The target is an HTH deoR-type domain-containing protein from Paenibacillaceae, and the sequence used here may be only part of the full protein.

Target sequence: MLTGTRRHEIMKLLELKRQVTIIELAEKFNVSQMTIRRDLDLLQSEGKVQRSHGGAIKVKRFMGANYDQRANEHKAEKMAIAREAVKHIQDGMSVILDAGTTVAAMVEELERFKGLKIITRDLHTALLLSNEDRFGTFDVYCTGGRLSKWAYSLDGIYAEKMLSSLTVDVAFLTCEAVSHAKGAMAWSPMLVGARQTAMNAAAKSVLLVDAAKFSYNSLAIFASLDSFDEIITDNRLDEYEAGIYIEEGYPLNVVSVS

The binder is a nanobody (VHH) of 122 residues.

Starting sequence: QVQLVESGGGSVQPGESLRLSCQASGRTISGFAMAWYRQAPGKQRELVARIRTKGSTTYGDSAWGRFTISRDNTRNTVYLQMTSLNVEDTAVYYCNGIPALPGPGEEIEEYWGRGTQVTVSS

Structure prediction before any mutation:
Amino acid sequence: MLTGTRRHEIMKLLELKRQVTIIELAEKFNVSQMTIRRDLDLLQSEGKVQRSHGGAIKVKRFMGANYDQRANEHKAEKMAIAREAVKHIQDGMSVILDAGTTVAAMVEELERFKGLKIITRDLHTALLLSNEDRFGTFDVYCTGGRLSKWAYSLDGIYAEKMLSSLTVDVAFLTCEAVSHAKGAMAWSPMLVGARQTAMNAAAKSVLLVDAAKFSYNSLAIFASLDSFDEIITDNRLDEYEAGIYIEEGYPLNVVSVS
Amino acid sequence: QVQLVESGGGSVQPGESLRLSCQASGRTISGFAMAWYRQAPGKQRELVARIRTKGSTTYGDSAWGRFTISRDNTRNTVYLQMTSLNVEDTAVYYCNGIPALPGPGEEIEEYWGRGTQVTVSS
């Protein structure tokens, strides 16, 4: 089998399994483990895999889904993440709910709190929070800024200016991709400034990210994983992949879907 | 671009205290998550303590509530106050820094010091 064909087949296996071991690949292709290591090193240098203990995980590029699509994906997982996230909230706190459907899932869990001061650049979240019967004690601010119709979010320097004038107790953020090598990543450089500004405004920052976002690359890095006080994901992140982050000392919290 | 130099290590008896210092140069540490790690002979490097840009801290299990990490951004220095030391604390202690919020086009790069030896023995 030609070397290029073998690396192509490795990538096909990773589409099906997400991860492979050196031993498994060496047996399948009837080559030495050293040959497989060279293949995986080359694939990693091309940004296609992430090397791990004894194997590799496929690195996927973010394949931009719009807001409505994302809102309908992984709902149970997002709700489990949201239930864990609200443990950081007490009555009367000031909270940034940043943009994204995973953070927006927190809104269902907020009804039991009183007197929150909420700041968001997510139009959908702001609209949900406008319900006076459910959230009448909340003081809600929606940032200004440039509207992304695709994401229903406000971005750019006007959003950043409002956020930079604030000091809040906690910020909840999401991202489009996470990897242990690159941290938390955004689909567009235009999303970097607002997220960083929200994190700077808050005494603590919590990243909410469903498991499907792990081991992807995206266009723009906005934060190291060490910059978060907690990273909450769901249990579709398998034990091997979660172990990569936990062994490196990242504050990863894997919640079960109930 | 960032250099980290540890100091304050040495030999002490069980029950004694040490204060480690990590002097940074090249860039201010105000934008960095800073940490202390340690590596005992034959063991993997483990987190001792981390302090984030806003001052929140995380301690590894090995710190046993006996260690305190602090930062002085004006002196560009991170400290580890170690009390009630025991023989299991014998290790090389490393200072670590990671930019919390990278600039445009910047990758996240870890910076490590060379380490300082701490030896606890009767």
């Amino acid at each position: 089998m030609l070397t290029g064909t073998r690396r192509h087949e490795i990538m096909k296996l990773l589409e099906l399994k997400r991860q492979v071991t050196i031993i498994e690949l060496a047996e399948k292709f009837n080559v030495s483990q050293m040959t497989i290591r060279r293949d995986l090193d080359l694939l990693q240098s091309e940004g296609k895999v992430q090397r791990s203990h004894g194997g590799a995980i496929k690195v996927k590029r973010f394949m931009g889904a719009n807001y409505d699509q994302r809102a309908n994906e992984h709902k149970a997982e997002k709700m489990a993440i949201a239930r864990e996230a609200v443990k950081h909230i007490q009555d009367g706190m000031s909270v940034i709910l940043d943009a994204g459907t995973t953070v927006a899932a927190m809104v269902e869990e907020l009804e039991r709190f009183k007197g929150l001061k909420i700041i968001t650049r997510d139009l959908h979240t702001a609209l949900l929070l406008s319900n006076e019967d459910r959230f009448g004690t909340f003081d809600v601010y929606c940032t200004g800024g440039r509207l992304s119709k695709w994401a229903y979010s406000l971005d750019g320097i006007y959003a950043e200016k409002m956020l930079s004038s604030l000091t809040v107790d906690v910020a909840f953020l999401t991202c489009e991709a996470v990897s242990h090598a690159k941290g938390a990543m955004a689909w567009s450089p235009m999303l970097v400034g607002a997220r960083q500004t929200a994190m700077n405004a808050a005494a603590k920052s919590v990243l909410l990210v469903d498991a499907a976002k792990f081991s992807y690359n995206s266009l723009a890095i906005f934060a190291s994983l060490d910059s978060f006080d907690e990273i909450i994901t769901d249990n579709r992140l398998d034990e091997y992949e979660a172990g990569i982050y936990i062994e490196e000392g990242y504050p990863l919290n894997v919640v079960s879907v109930s | 671009q960032v250099q980290l130099v540890e100091s304050g290590g040495g030999s002490v008896q069980p029950g004694e205290s040490l204060r480690l210092s990590c002097q940074a140069s090249g860039r201010t540490i105000s934008g960095f998550a800073m940490a202390w790690y340690r590596q005992a002979p034959g063991k993997q490097r483990e987190l001792v303590a981390r302090i984030r840009t806003k001052g929140s801290t995380t301690y590894g299990d090995s710190a046993w509530g006996r260690f305190t990490i602090s930062r002085d951004n004006t002196r560009n220095t991170v400290y580890l106050q170690m009390t009630s030391l025991n023989v299991e604390d014998t290790a090389v202690y490393y200072c670590n820094g990671i930019p919390a919020l990278p600039g445009p086009g910047e990758e996240i790069e870890e910076y490590w010091g060379r380490g300082t030896q701490v030896t606890v023995s009767s």

The site lies toward the target's C-terminus. It takes in a helix bearing Q196, M199 and N200, a strand running from I221 to A223, the stretch from S224 to the acidic D226 and D229, and the segment from E248 to P251. At the start, the nanobody's CDR3 lies against the helix and strand, while CDR2 reaches mainly toward the aspartates.

Numbering is sequential along each chain, with no antibody scheme, so every residue numbered above 122 belongs to the target. All structures and binding effects here are computational predictions, not experimental measurements. Each mutant adds one substitution to the running best and is compared with it.

## Mutant 1: I108→A

Predicted affinity class for I108→A: compromised. In CDR3, I108 rests against the target's I221 and S224. With alanine there, the complex cannot be modelled with confidence, so the new contacts are unknown. A lone methyl group is probably too short to cover this partly hydrophobic patch. The starting design remains the running best.

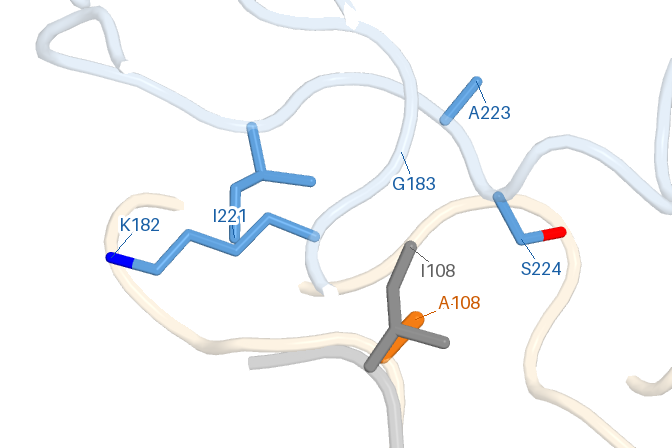
I108→A near the target's I221, A223 and S224, with the old side chain gray, the new one orange and target residues blue. Only one of the repeated predictions is pictured each time, with dashes for its possible hydrogen bonds; a bond that most other predictions lack is treated as absent in the text.

## Mutant 2: L101→F

The L101→F variant shows improved predicted binding to the target. Leucine at this CDR3 position touches the target's Q196, M199 and A223, and phenylalanine keeps all three while reaching N200. The broad ring plausibly covers the helix surface more fully. The gain comes even though the binder's R52 loses its packing on F228, and P102 gives up its backbone hydrogen bond to Q196 and its contact with A223. This mutant becomes the running best.

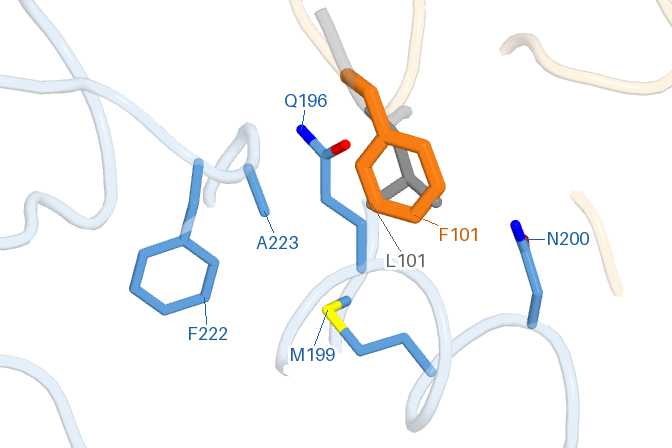
L101→F beside the target's Q196, M199, N200 and A223.

## Mutant 3: K54→H

The K54→H change seems to hurt modelled binding. In the running best, this CDR2 lysine hydrogen-bonds to the backbone of the target's A202 and leans on A203. Histidine bonds instead to the A203 backbone and to D229, and packs against A203 and K204. The extra contacts do not explain the loss, though lysine's reach and steady positive charge may matter. K54 stays.

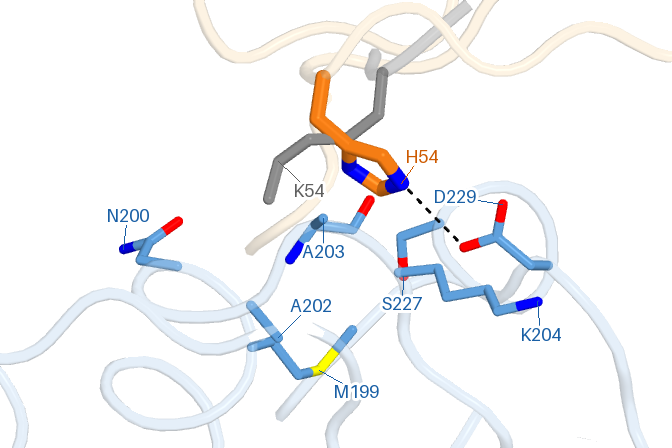
K54→H among the target's A202, A203, K204 and D229.

## Mutant 4: E106→L

Predicted affinity class for E106→L: improved. The CDR3 glutamate has no lasting contact with the target, and leucine only grazes the target's I221. Elsewhere, the binder's L47 comes to rest on G249. So little direct contact hardly accounts for the gain, which may come from removing a charge or changing how the loop sits. L106 joins F101 in the running best.

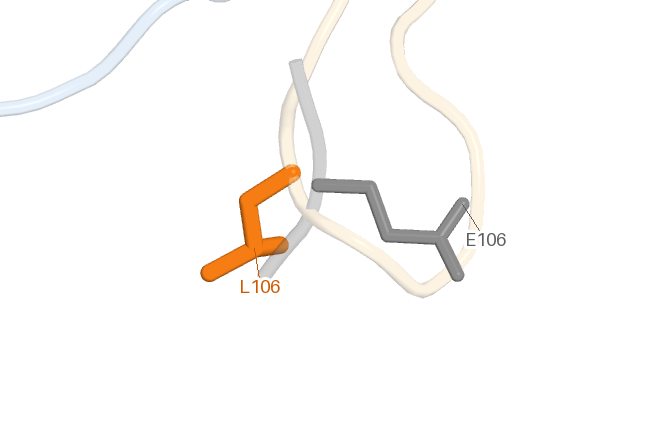
E106→L, with no target residue near enough to be drawn.

## Mutant 5: R52→Y

The R52→Y variant shows sharply reduced predicted binding. This CDR2 arginine hydrogen-bonds to the backbone of the target's D226 and F228 and lies against D226 and P251. The tyrosine mutant yields no reliable model of the complex. A rigid, neutral ring presumably cannot replace a flexible, charged side chain that donates several hydrogen bonds. R52 is kept.

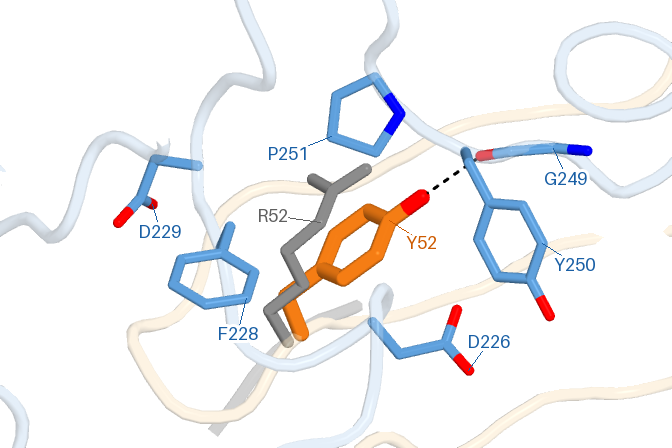
R52→Y near the target's D226, F228 and P251.

## Mutant 6: I108→P

The I108→P change seems to hurt modelled binding badly. Proline leaves the target's I221 and S224 and touches K182 instead. The binder's R52 gains a salt bridge to D229, but A33 loses contact with D226, L47 with G249, and K54 no longer bonds to the A202 backbone. Such scattered changes suggest that proline's constrained backbone reshapes CDR3 and shifts the whole nanobody. I108 stays.

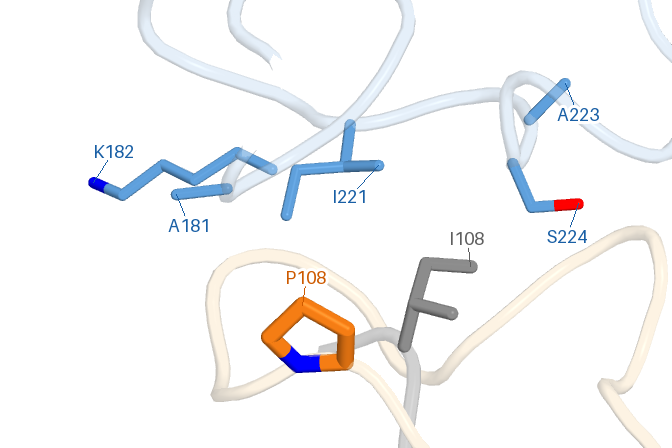
I108→P with the target's K182, I221 and S224.

## Mutant 7: A100→Y

Predicted affinity class for A100→Y: compromised. A100 in CDR3 binds through its backbone, which hydrogen-bonds to the backbone of the target's S224. Tyrosine preserves that bond and adds packing on S227, so the contacts alone do not explain the decline. Where two backbones approach this closely, a large side chain may be hard to fit without strain. Alanine is retained.

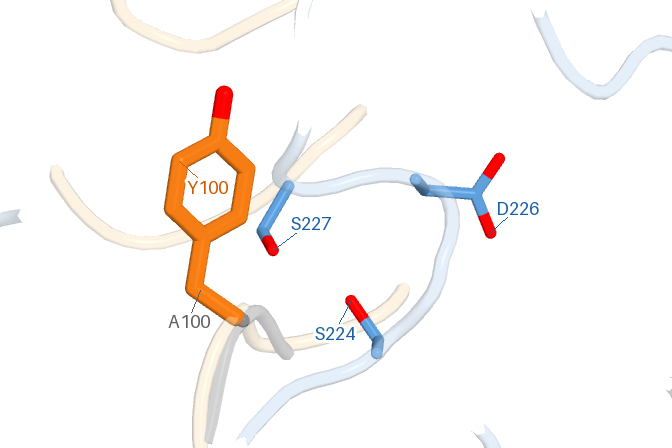
A100→Y next to the target's S224, D226 and S227.

## Mutant 8: P102→L

The P102→L variant shows greatly reduced predicted binding. The CDR3 proline sits against the target's I221 and F222, and with leucine the placement of the nanobody becomes uncertain. Both side chains are nonpolar, so hydrophobicity alone appears insufficient. Proline's compact ring may fit the strand better while holding the loop in shape around F101. The running best keeps P102.

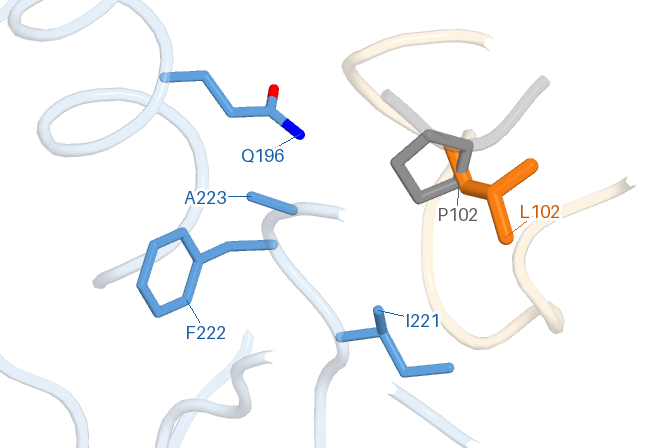
P102→L by the target's I221, F222 and A223.

## Mutant 9: R52→K

The R52→K change seems to hurt predicted affinity. Lysine keeps the hydrogen bond to the target's F228 backbone but loses the one to D226, along with the packing on D226 and P251. The binder's L47 also leaves G249. Since the charge is conserved, the likely difference is arginine's flat guanidinium group, which can bridge backbone carbonyls and pack at the same time. The substitution is dropped.

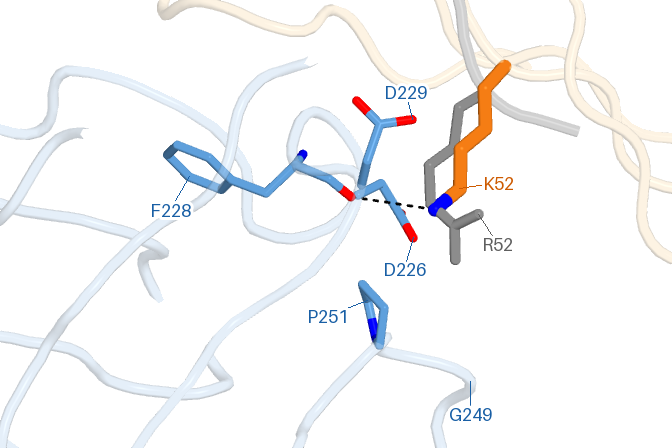
R52→K facing the target's D226, F228 and P251.

## Mutant 10: R50→Y

Predicted affinity class for R50→Y: severely compromised. R50 in CDR2 packs on the target's D226, forms a salt bridge with it and hydrogen-bonds to the E248 backbone. Tyrosine still touches D226 and hydrogen-bonds to it, but the salt bridge and the E248 bond disappear, as does the bond from the binder's R52 to the D226 backbone. A neutral hydroxyl seems a poor substitute for a positive charge beside this aspartate. The running best is unchanged.

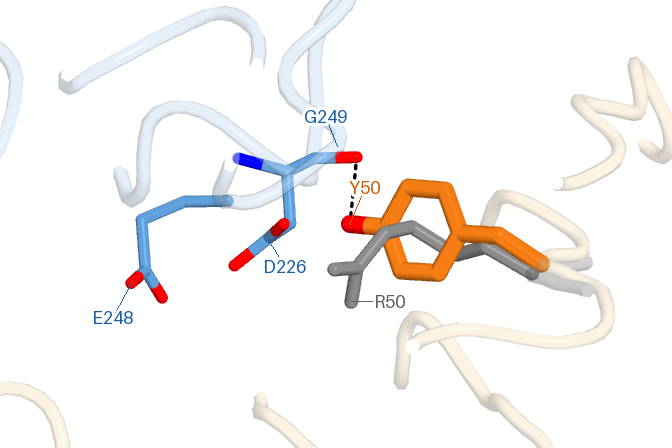
R50→Y near the target's D226, E248 and G249.

## Mutant 11: A100→I

The A100→I variant shows reduced binding in the prediction. Like tyrosine, isoleucine keeps the backbone bond to the target's S224 and adds contact with S227. Here the neighboring binder residue P99 also loses its backbone hydrogen bond to S224. With both an aromatic and a branched side chain faring worse than alanine, the simplest inference is that this position suits a small residue. A100 stays.

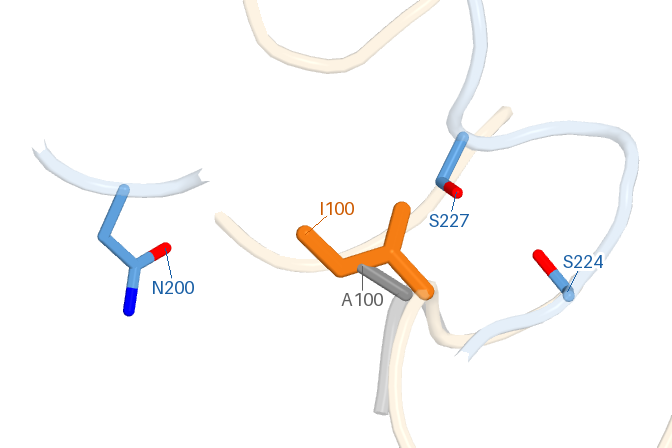
A100→I near the target's N200, S224 and S227, with the old binder laid onto the new pose.

## Mutant 12: R52→H

The R52→H change seems to hurt computed binding. Histidine holds on to the target's D226, through both packing and a backbone hydrogen bond, but does not reach F228 or P251. Lysine and histidine thus each reproduce a different part of arginine's role, which suggests that its length and multiple donors are needed together. Arginine remains.

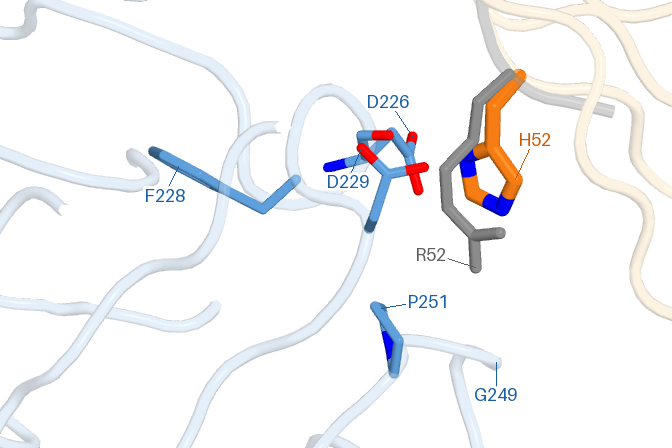
R52→H alongside the target's D226, F228 and P251.

## Mutant 13: E107→K

Predicted affinity class for E107→K: essentially unaltered. Glutamate and lysine alike only brush the target's I221 from this CDR3 position. The binder's L47 contact with G249 and its K54 bond to the A202 backbone are lost at no evident net cost. Tolerance of a full charge reversal suggests a peripheral residue, and argues against simply making the loop less acidic. E107 is left in place.

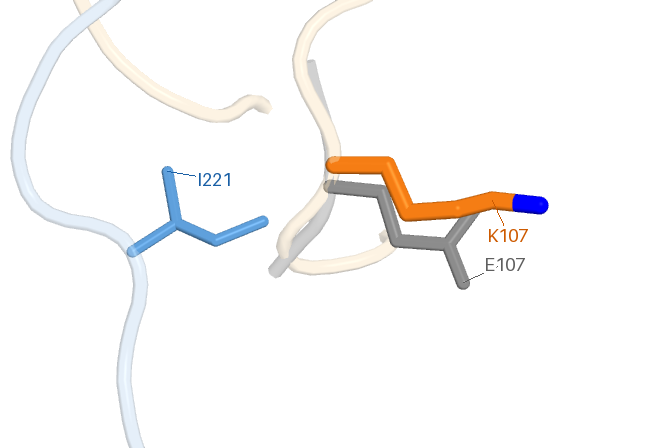
E107→K near the target's I221.

## Mutant 14: I108→W

The I108→W variant shows much weaker predicted binding. Isoleucine's contacts with the target's I221 and S224 give way to a model too uncertain to interpret, and the indole ring may simply be too bulky. Taken with alanine and proline, this suggests a preference for a medium-sized hydrophobic side chain on an ordinary backbone. I108 is kept.

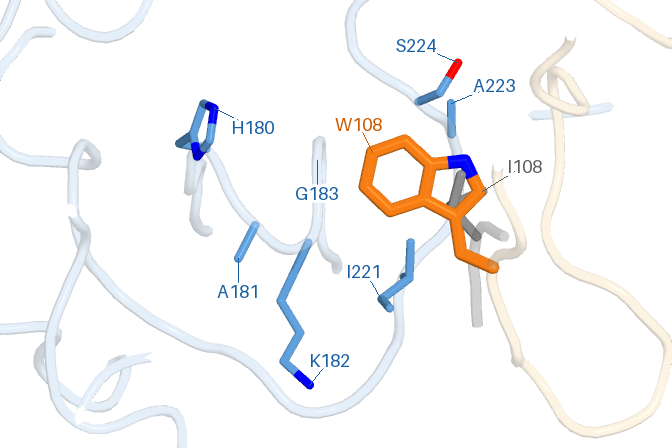
I108→W among the target's K182, I221, A223 and S224.

## Mutant 15: F101→Q

The F101→Q change seems to hurt predicted affinity considerably. Glutamine still touches the target's Q196 and makes a hydrogen bond to N200, but it abandons M199 and A223. The binder's I108 picks up contact with A223 without making good the loss. Although the patch has polar members, covering its nonpolar surface appears to be worth more than bonding to its amides. F101 stays.

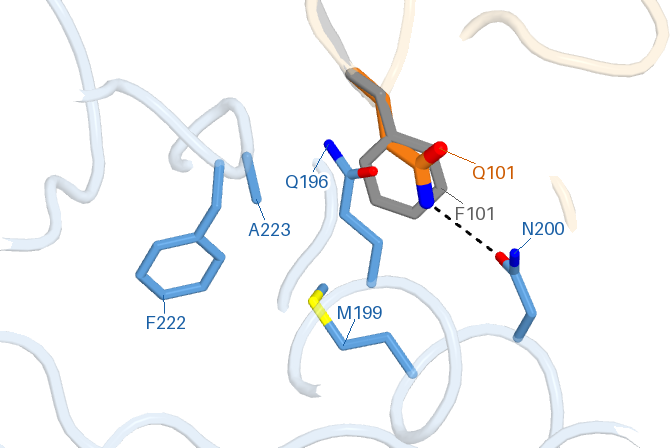
F101→Q against the target's Q196, M199, N200 and A223.

## Mutant 16: L106→Y

Predicted affinity class for L106→Y: about unaltered. Tyrosine, like leucine, makes only glancing contact with the target's I221, while the binder's K54 loses its packing on A203. That two differently shaped, uncharged residues perform alike suggests the earlier gain here owed more to losing glutamate than to a specific fit. L106 is retained.

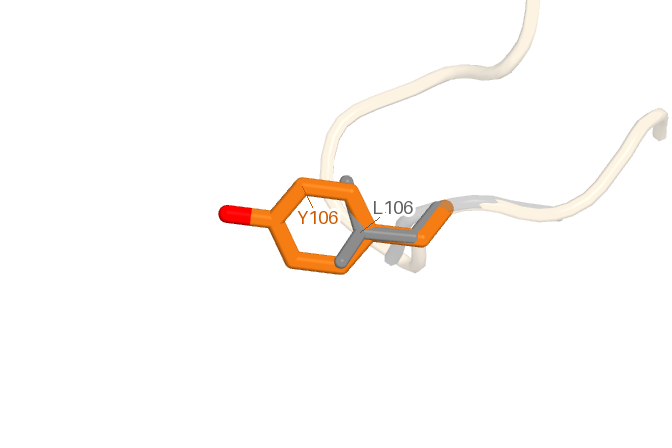
L106→Y, with no target residue within drawing range.

## Mutant 17: R50→K

The R50→K variant shows improved predicted binding to the target. Lysine keeps everything arginine had: the packing and salt bridge with the target's D226 and the hydrogen bond to the E248 backbone. The differences lie nearby, where the binder's R52 trades its bonds to the D226 and F228 backbones for one to the G249 backbone, and L47 leaves G249. These contacts do not clearly explain the gain, but the slimmer lysine may let R52 settle more comfortably while supplying the charge that tyrosine lacked. This mutant becomes the running best.

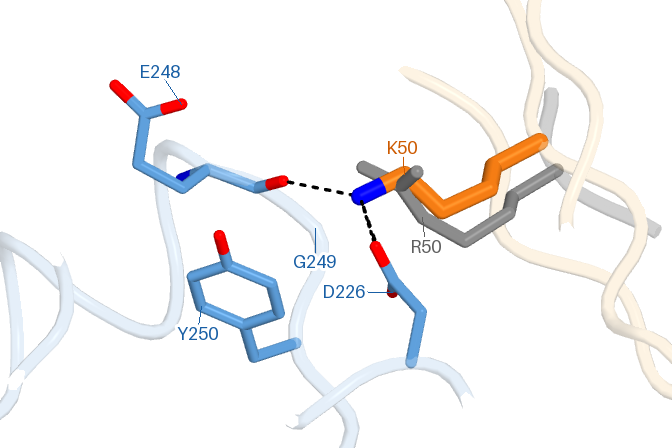
R50→K beside the target's D226, E248 and G249.

## What this target wants from a binder

The best design overall carries L101→F, E106→L and R50→K. Its predicted binding is far better than that of the starting nanobody, and its interface is modelled with confidence.

Final sequence: QVQLVESGGGSVQPGESLRLSCQASGRTISGFAMAWYRQAPGKQRELVAKIRTKGSTTYGDSAWGRFTISRDNTRNTVYLQMTSLNVEDTAVYYCNGIPAFPGPGLEIEEYWGRGTQVTVSS

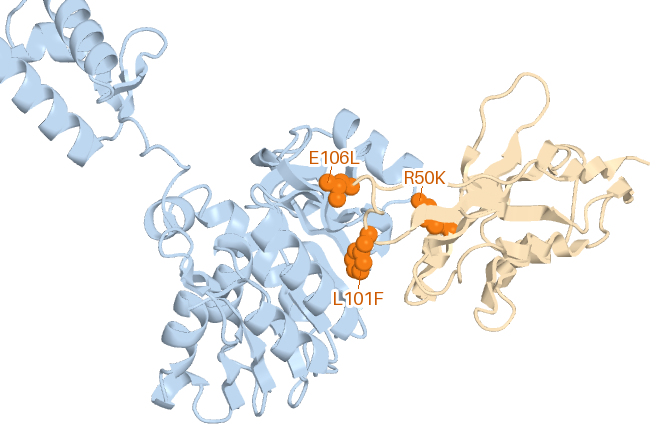
The final complex, with the target pale blue, the binder pale orange and the side chains that differ from the start as orange spheres.

In CDR2, the predictions favor positive side chains matched to their tasks. Lysine at 50 pairs with the target's D226. Arginine at 52 packs on D226 and P251 while bonding to the target's backbone, and lysine at 54 reaches the backbone of M199 and A202.

In CDR3, they favor closely fitted nonpolar residues: phenylalanine at 101 over the target's Q196, M199, N200 and A223, proline at 102 on I221 and F222, and isoleucine at 108 on I221 and S224. A small residue is preferred at 100, where the binder's backbone meets S224. At the edge of the interface, 106 does better uncharged and 107 accepts either charge.

The predictions argue against tyrosine at 50, histidine at 54, bulk at 100, a polar residue such as glutamine at 101, and replacing R52, P102 or I108. Extra contacts are not enough on their own, since several mutants gain them and still lose predicted affinity.